Researcher: The target is a DUF7264 domain-containing protein from an unclassified Nocardia, possibly a single domain of it: MTIGNVPIHDRLILVAGQDLLHEIRLPADSRLEVGTAVKLVIYDRTEATQLATWPASVDTDRVRWTVTSEQTDQITSPGARFRIYVDYPDDTTQCWYAGPVYRYH

The starting antibody Fv, numbered sequentially along its heavy chain (HC) and light chain (LC), is: VH: EVQLQQSGPELVKPGASVKISCKASGYTFTDDLFNWVKQSHGKSLEWIGDIWTYDGGISYNQKFKARATLTVDKSSSTAYMELRSLTSEDSAVYYCVKSDRDTSTGSLVVVWGTGTTVTVSS VL: DIVMTQSPASLAVSLGQRATISCRASKSDYNGGDDGVHWYQQKPGQPPKLLIYLASNLASGVPVRFSGSGSGTDFTLNIHPVEEEDVATYYCQHYNYLTTTFGSGTKLEIK

This is the structural model for those sequences.
Amino acid sequence: MTIGNVPIHDRLILVAGQDLLHEIRLPADSRLEVGTAVKLVIYDRTEATQLATWPASVDTDRVRWTVTSEQTDQITSPGARFRIYVDYPDDTTQCWYAGPVYRYH
Amino acid sequence: EVQLQQSGPELVKPGASVKISCKASGYTFTDDLFNWVKQSHGKSLEWIGDIWTYDGGISYNQKFKARATLTVDKSSSTAYMELRSLTSEDSAVYYCVKSDRDTSTGSLVVVWGTGTTVTVSS
Amino acid sequence: DIVMTQSPASLAVSLGQRATISCRASKSDYNGGDDGVHWYQQKPGQPPKLLIYLASNLASGVPVRFSGSGSGTDFTLNIHPVEEEDVATYYCQHYNYLTTTFGSGTKLEIK
């Protein structure tokens, strides 16, 4: 039995010179409350230092990122990591995703 | 509650190796940074290295790199540190230390293991 | 490589007063980034416990009488008011993506 909300552990793929265009769609019977904020945070290898924060566009049924290649190409720290956080209007925070950042050639 | 249970004390001879285990419980063992720290004479703290459990990414303190090996066994939720070519200078308490970001607050969380005493005697 | 110089080595403080412990890093910035400093409390026979992370952030469950400050090369842990259960050894740790280094420790006693 698992207690608590465990983030999905996966990889964030960044391609040199390519914008990051990504969408997370909620299940059909789920909606995001008005005032919900979603952000993707890039950390150094240890997750102690934040290297970047990329806010998402938030709709009731989905969240989307458009992050330019100029922004993503700035992530040069070896072994960078990411987390996707959701800040709800009641000031609670949830982490949806966590994992390593991989550079694809 | 997150707990890190380490293996019991070791009495070894100079030149031998020791492999210390650190069993994690109270959470899902998926993606954590495990550090290993040496504490000599109950005072000096010295970092040995760290390993990510998700992809096995490792960093070592240069001082220990030639003699230390960090591994993880996801199936047993256990991190390991092997230290080779022991001398009397290696007599110490060794800790595993897990760091993570709290999923509800984003705060840094650090949990220390119970400690493993290694005594190297000639 | 970063060396952490911690002072004083021992400190005696009356109950209810302020204890101040300092840590200085040999470098403020290795490759243009800010360095992280964490503070730990260790009681006899126990492993260390995180008090403060990234210089000034209070760890979960730690009383507000603990606080941290500083940036660059100079960092401070403050305990105010000092209580009986604060008798312990305190360590700073510099933690970044390259290296991790601990201070030599400060033993706090009640006088």

Modeller: All structures and outcomes here come from predictions of the interface, not from measurements.

Researcher: What happens in the first round, with HC G106R in CDR-H3?

Modeller: Computed binding goes up, and the mutation is kept. The glycine only grazes target Y85, whereas arginine lies against that ring and forms a salt bridge with target D87. These gains seem to outweigh the like charge of nearby target K39. Elsewhere, HC L108 gains contact with target A48, while HC Y54 leaves target P100 and LC Y97 leaves target D44.

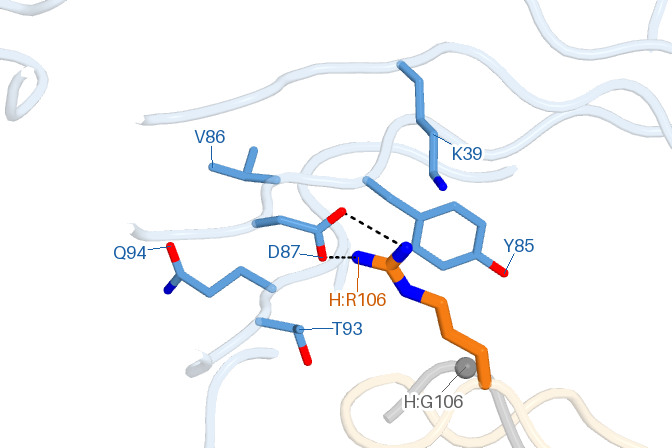
HC G106R near target K39, Y85 and D87, with the old side chain gray, the new one orange and target residues blue. The close-ups each come from a single predicted structure, whose polar contacts are dashed; the description keeps to bonds found in a majority of the models.

Researcher: And HC T103Y, in the same loop?

Modeller: It outperforms the best design so far by a wide margin in silico, and is carried forward. Threonine only skims target T93, Q94 and C95. Tyrosine rests against target P7, R83 and C95, probably because a broad ring can cover proline and the long arginine side chain as threonine cannot. HC Y54 also regains target P100 and hydrogen-bonds to the backbone of target H9, and HC R101 settles against target E47.

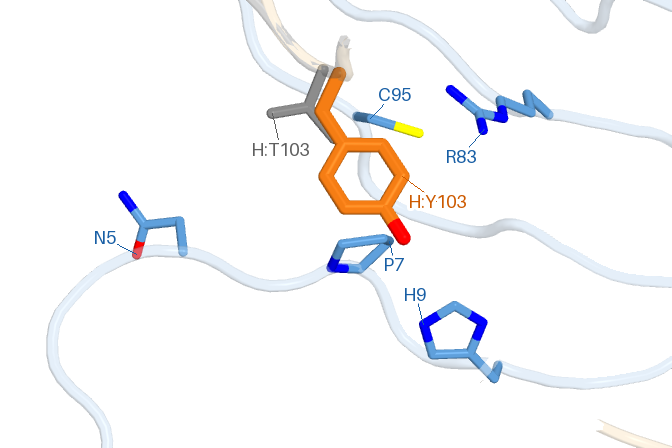
HC T103Y with target P7, R83 and C95.

Researcher: What about HC L33A/D100L, in CDR-H1 and CDR-H3?

Modeller: Computed binding drops sharply, so the pair is discarded. HC L33 sits against target T46, and HC D100 forms a salt bridge with target R83 while lying near the like charge of target E47. The variant cannot be placed reliably, so its contacts are unknown. Lost packing, lost charge or extra bulk at HC 100 could each contribute.

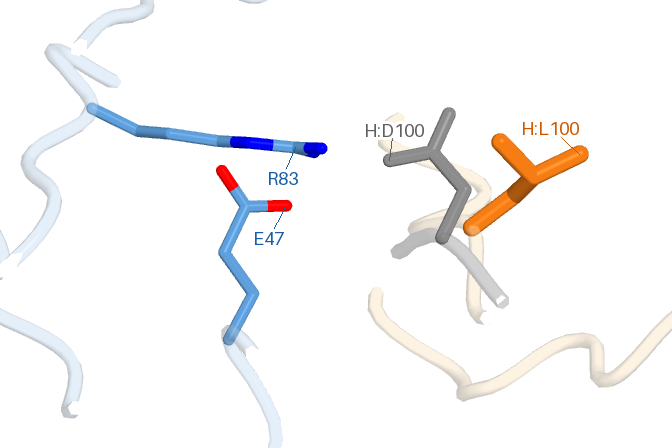
HC D100L, overlaid on the earlier design's pose, with target E47 and R83.

Researcher: How does HC R106D/LC N31L fare?

Modeller: It is expected to be a much weaker binder and is dropped. LC N31, in CDR-L1, has no consistent partner, but HC R106 contacts target Y85, T93, D87 and the V86 backbone. Aspartate could turn attraction to target D87 into repulsion. With no dependable structure and two mutations at once, that is only an inference.

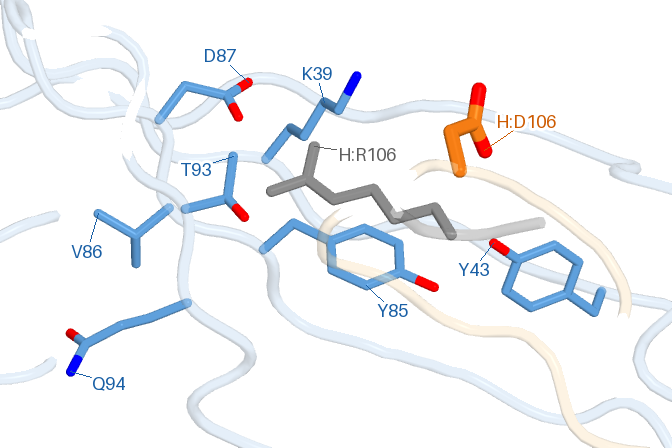
HC R106D, overlaid on the earlier design's pose, with target K39, Y85 and D87.

Researcher: What does HC Y54T/D102Y do?

Modeller: It underperforms badly in silico and is set aside. HC Y54, in CDR-H2, lies across target H9 and P100 and bonds to that histidine's backbone, while HC D102 hardly meets target R83. Threonine may be too short to replace the ring, or the new tyrosine may crowd CDR-H3. The modelled complex is too uncertain to say.

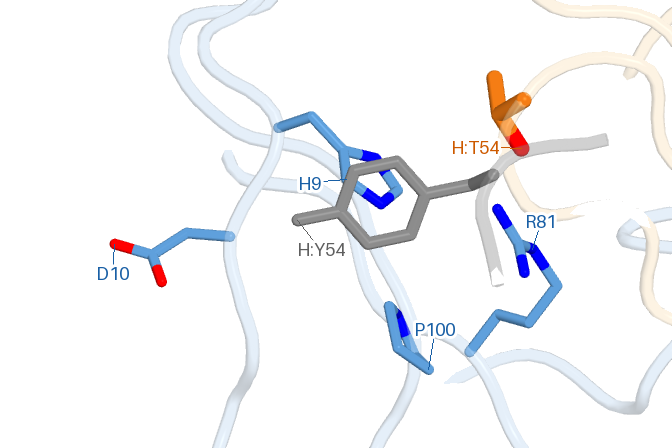
HC Y54T with target H9, D10 and P100.

Researcher: And HC Y103T/LC N31T?

Modeller: Computed binding goes down steeply, and neither mutation stays. HC T103 touches target Q94 and C95 and bonds through its backbone to target T93, but gives up target P7 and R83. The HC Y54 and R101 contacts that arrive with the tyrosine in round two also vanish. LC 31 has no stable contact either way, so the missing ring is the likelier cause.

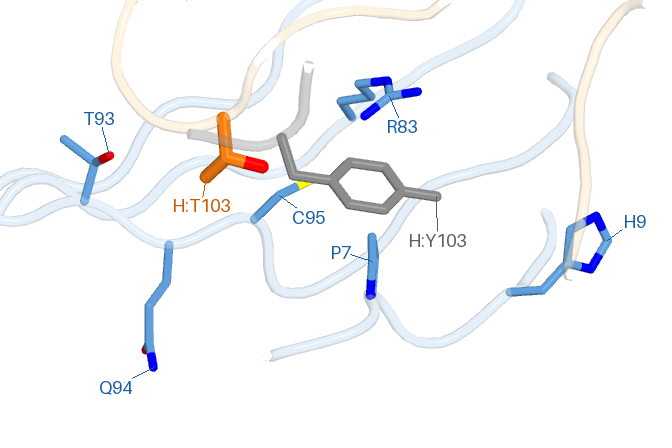
HC Y103T with target P7, R83, T93, Q94 and C95.

Researcher: What comes of HC S104R, in CDR-H3?

Modeller: The variant is expected to be a weaker binder, so serine stays. HC S104 hydrogen-bonds to target T93 through both backbone and side chain, whereas arginine merely brushes it. HC D31 also loses its hydrogen bond to target H9. A small polar residue seems better suited to this close approach.

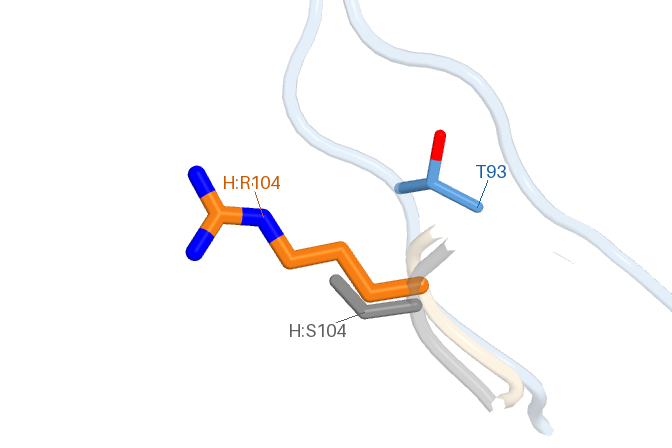
HC S104R with target T93.

Researcher: How about HC S99G, near the start of that loop?

Modeller: Computed binding falls a long way, with no reliable placement on the target, and the mutation is rejected. Serine makes only glancing contact with target T46, so the contacts don't explain this. Glycine might loosen the base of the loop.

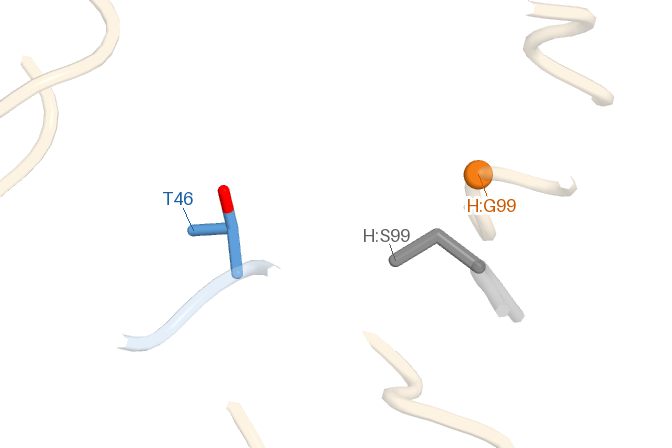
HC S99G with target T46.

Researcher: What is the effect of HC D31Q, in CDR-H1?

Modeller: It underperforms in silico, and aspartate is retained. Both residues touch and hydrogen-bond to target H9, and glutamine also reaches target A98. However, the salt bridge to target R81 becomes a neutral hydrogen bond. HC D55 picks up a bridge to that arginine, apparently without compensating, which suggests that the charge at HC 31 matters more than extra reach.

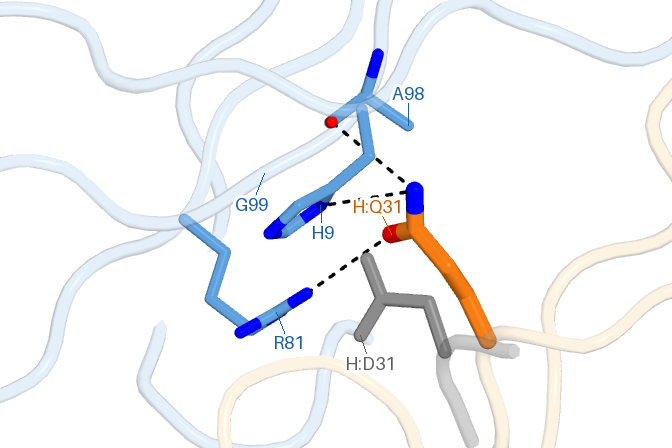
HC D31Q with target H9, R81 and A98.

Researcher: And HC L33G/S104K?

Modeller: A far weaker binder is expected, and the pair is dropped. No trustworthy complex emerges. Glycine removes the side chain that meets target T46, and lysine removes the hydroxyl that bonds to target T93. Both resemble earlier unfavorable changes, but this round cannot separate them.

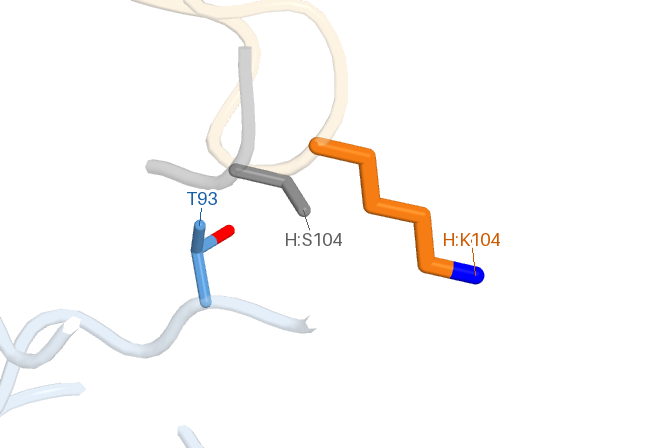
HC S104K, overlaid on the earlier design's pose, with target T93.

Researcher: What does LC N31R do alone?

Modeller: Computed binding goes down, so it is not kept. Asparagine has no lasting contact, and arginine only just reaches target T76. The contacts offer no clear reason for the decline.

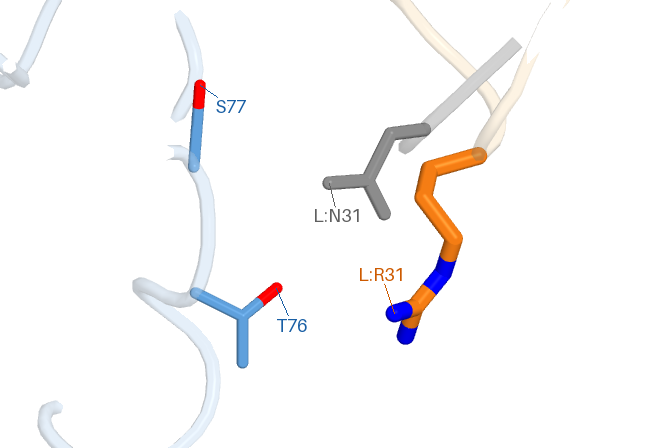
LC N31R with target T76 and S77.

Researcher: What about HC D100G/LC N31L?

Modeller: Computed binding goes up greatly, making this the best design so far. Glycine gives up the salt bridge to target R83 but removes a negative charge beside target E47, which it only grazes. The HC R101 backbone now bonds to that glutamate, and HC Y54 gains target D10, though HC W52 loses target T46. LC L31 lightly touches target L51, T76 and S77. Relief of repulsion is a plausible explanation, but this comparison credits only the pair.

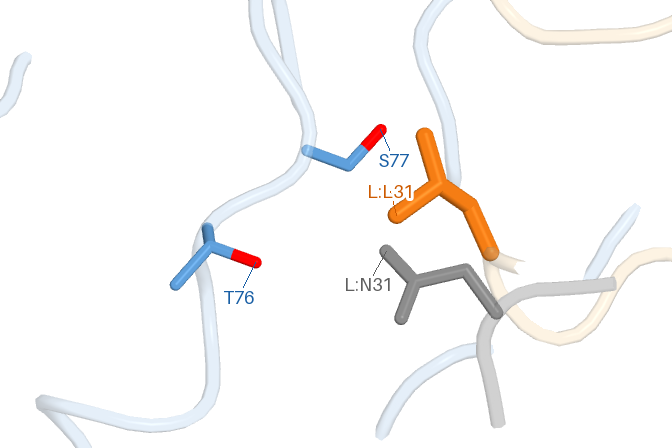
LC N31L with target T76 and S77.

Researcher: How does HC R101D/LC Y95S fare?

Modeller: It underperforms heavily in silico and is discarded. HC R101 lies against target Y43 and E47 and is hydrogen-bonded to target E47, A48 and R83. LC Y95, in CDR-L3, covers target A48 and bonds to target T49. The variant's binding mode is unresolved, but both replacements are shorter, and aspartate could bring back repulsion near target E47.

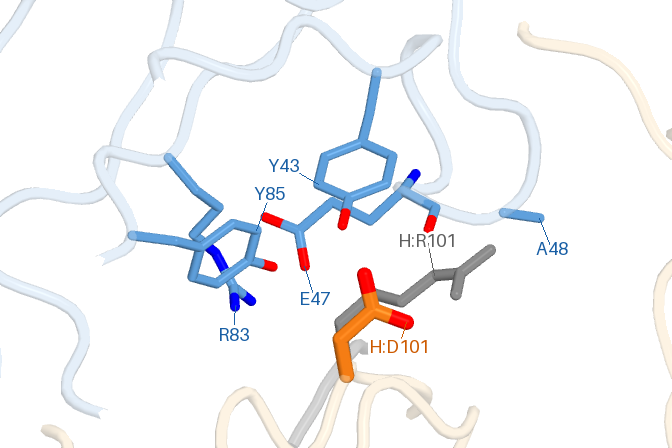
HC R101D, overlaid on the earlier design's pose, with target Y43, E47, A48 and R83.

Researcher: And HC R106D/LC Y95T?

Modeller: This is expected to be a weaker binder, so neither mutation is adopted. Aspartate stays against target Y85 and hydrogen-bonds to target Y43, Q50 and Y85, but the bridge to target D87 is gone. LC T95 meets target T46 instead of A48 and T49. HC W52 regains target T46, while hydrogen bonds from HC D55, R101 and S104 to target Y102, E47 and T93, respectively, disappear. Either mutation could contribute.

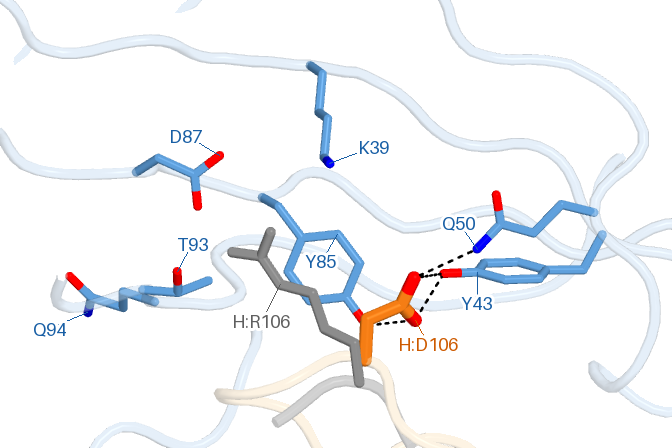
HC R106D with target Y43, Q50, Y85 and D87.

Researcher: What happens with HC D55I, in CDR-H2?

Modeller: Computed binding drops substantially, and aspartate stays. Isoleucine trades the hydrogen bond with target Y102 for packing against target H9, D10 and P100 and a backbone bond to target R81. Meanwhile HC D31 loses its hold on target H9, and HC Y54 loses its bond to that residue's backbone. The hydrophobic side chain appears to gain contacts at its neighbors' expense.

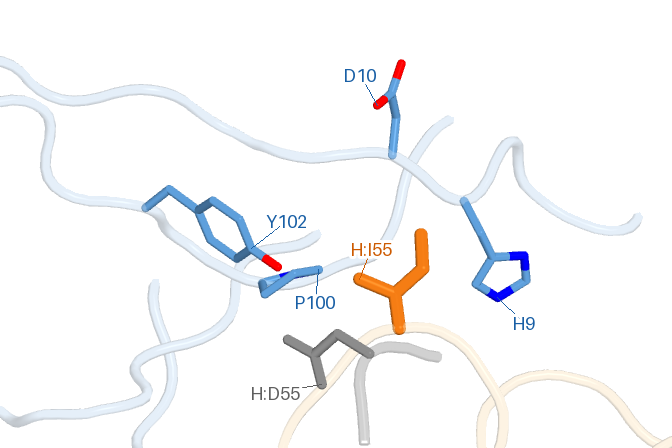
HC D55I with target H9, D10, P100 and Y102.

Researcher: And HC R106D by itself?

Modeller: It underperforms in silico, so arginine remains. Aspartate touches target Y85 and bonds to target Y43 and Y85, but loses target D87, T93 and the V86 backbone. The backbone bonds from HC R101 to target E47 and from HC S104 to target T93 also go, although HC W52 regains target T46. Reach and positive charge seem to suit this site.

This variant differs from round four's only by HC D100G, yet it has a defined pose, suggesting that the glycine helps seat the loop.

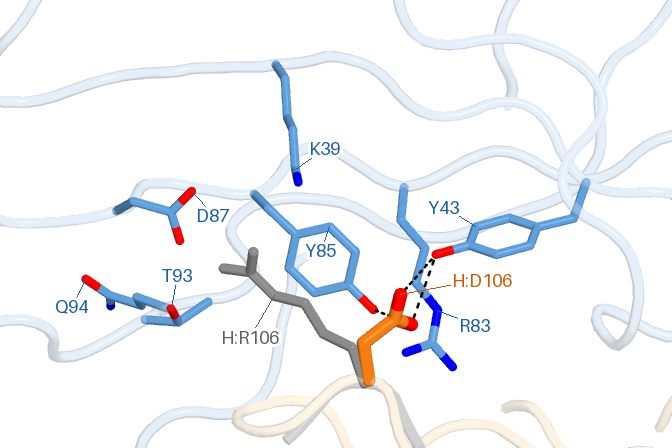
HC R106D with target K39, Y43, Y85 and D87.

Researcher: Which design is best overall?

Modeller: The one from round twelve, carrying HC D100G/T103Y/G106R and LC N31L. Its interface is confidently predicted, and it is expected to be a much stronger binder than the start. Its sequence is: VH: EVQLQQSGPELVKPGASVKISCKASGYTFTDDLFNWVKQSHGKSLEWIGDIWTYDGGISYNQKFKARATLTVDKSSSTAYMELRSLTSEDSAVYYCVKSGRDYSTRSLVVVWGTGTTVTVSS VL: DIVMTQSPASLAVSLGQRATISCRASKSDYLGGDDGVHWYQQKPGQPPKLLIYLASNLASGVPVRFSGSGSGTDFTLNIHPVEEEDVATYYCQHYNYLTTTFGSGTKLEIK

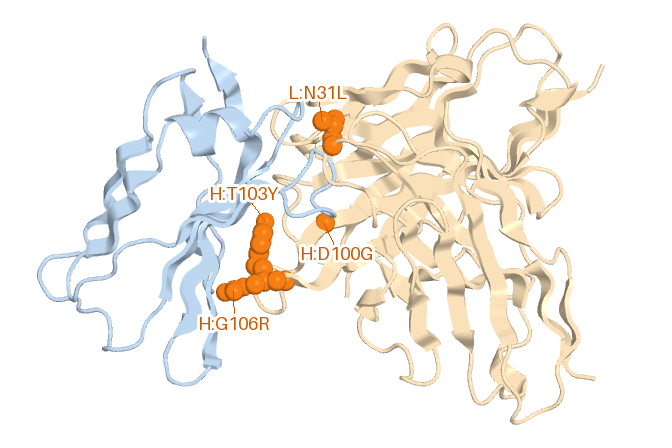
The whole final complex, with the target pale blue, the binder pale orange and side chains that differ from the start as orange spheres.

Researcher: So what does this target want from a binder?

Modeller: The predictions favor a CDR-H3 with an aromatic ring at HC 103 against target P7, R83 and C95, and an arginine at HC 106 spanning target Y85 and D87. They prefer serine at HC 99 and 104, and aspartate at HC 31, for target H9 and R81, and at HC 55, for target Y102.

Glycine at HC 100 and leucine at LC 31 are favored together. Paired mutations also support, less directly, keeping HC L33 against target T46, HC Y54 over target H9 and P100, and HC R101 and LC Y95 along the target's E47 to T49 loop.

The predictions argue against shrinking those packing residues, placing acids near target E47 or D87, or using long basic side chains at HC 104 or LC 31. They also disfavor new contacts that come at the cost of the polar network around target H9 and R81.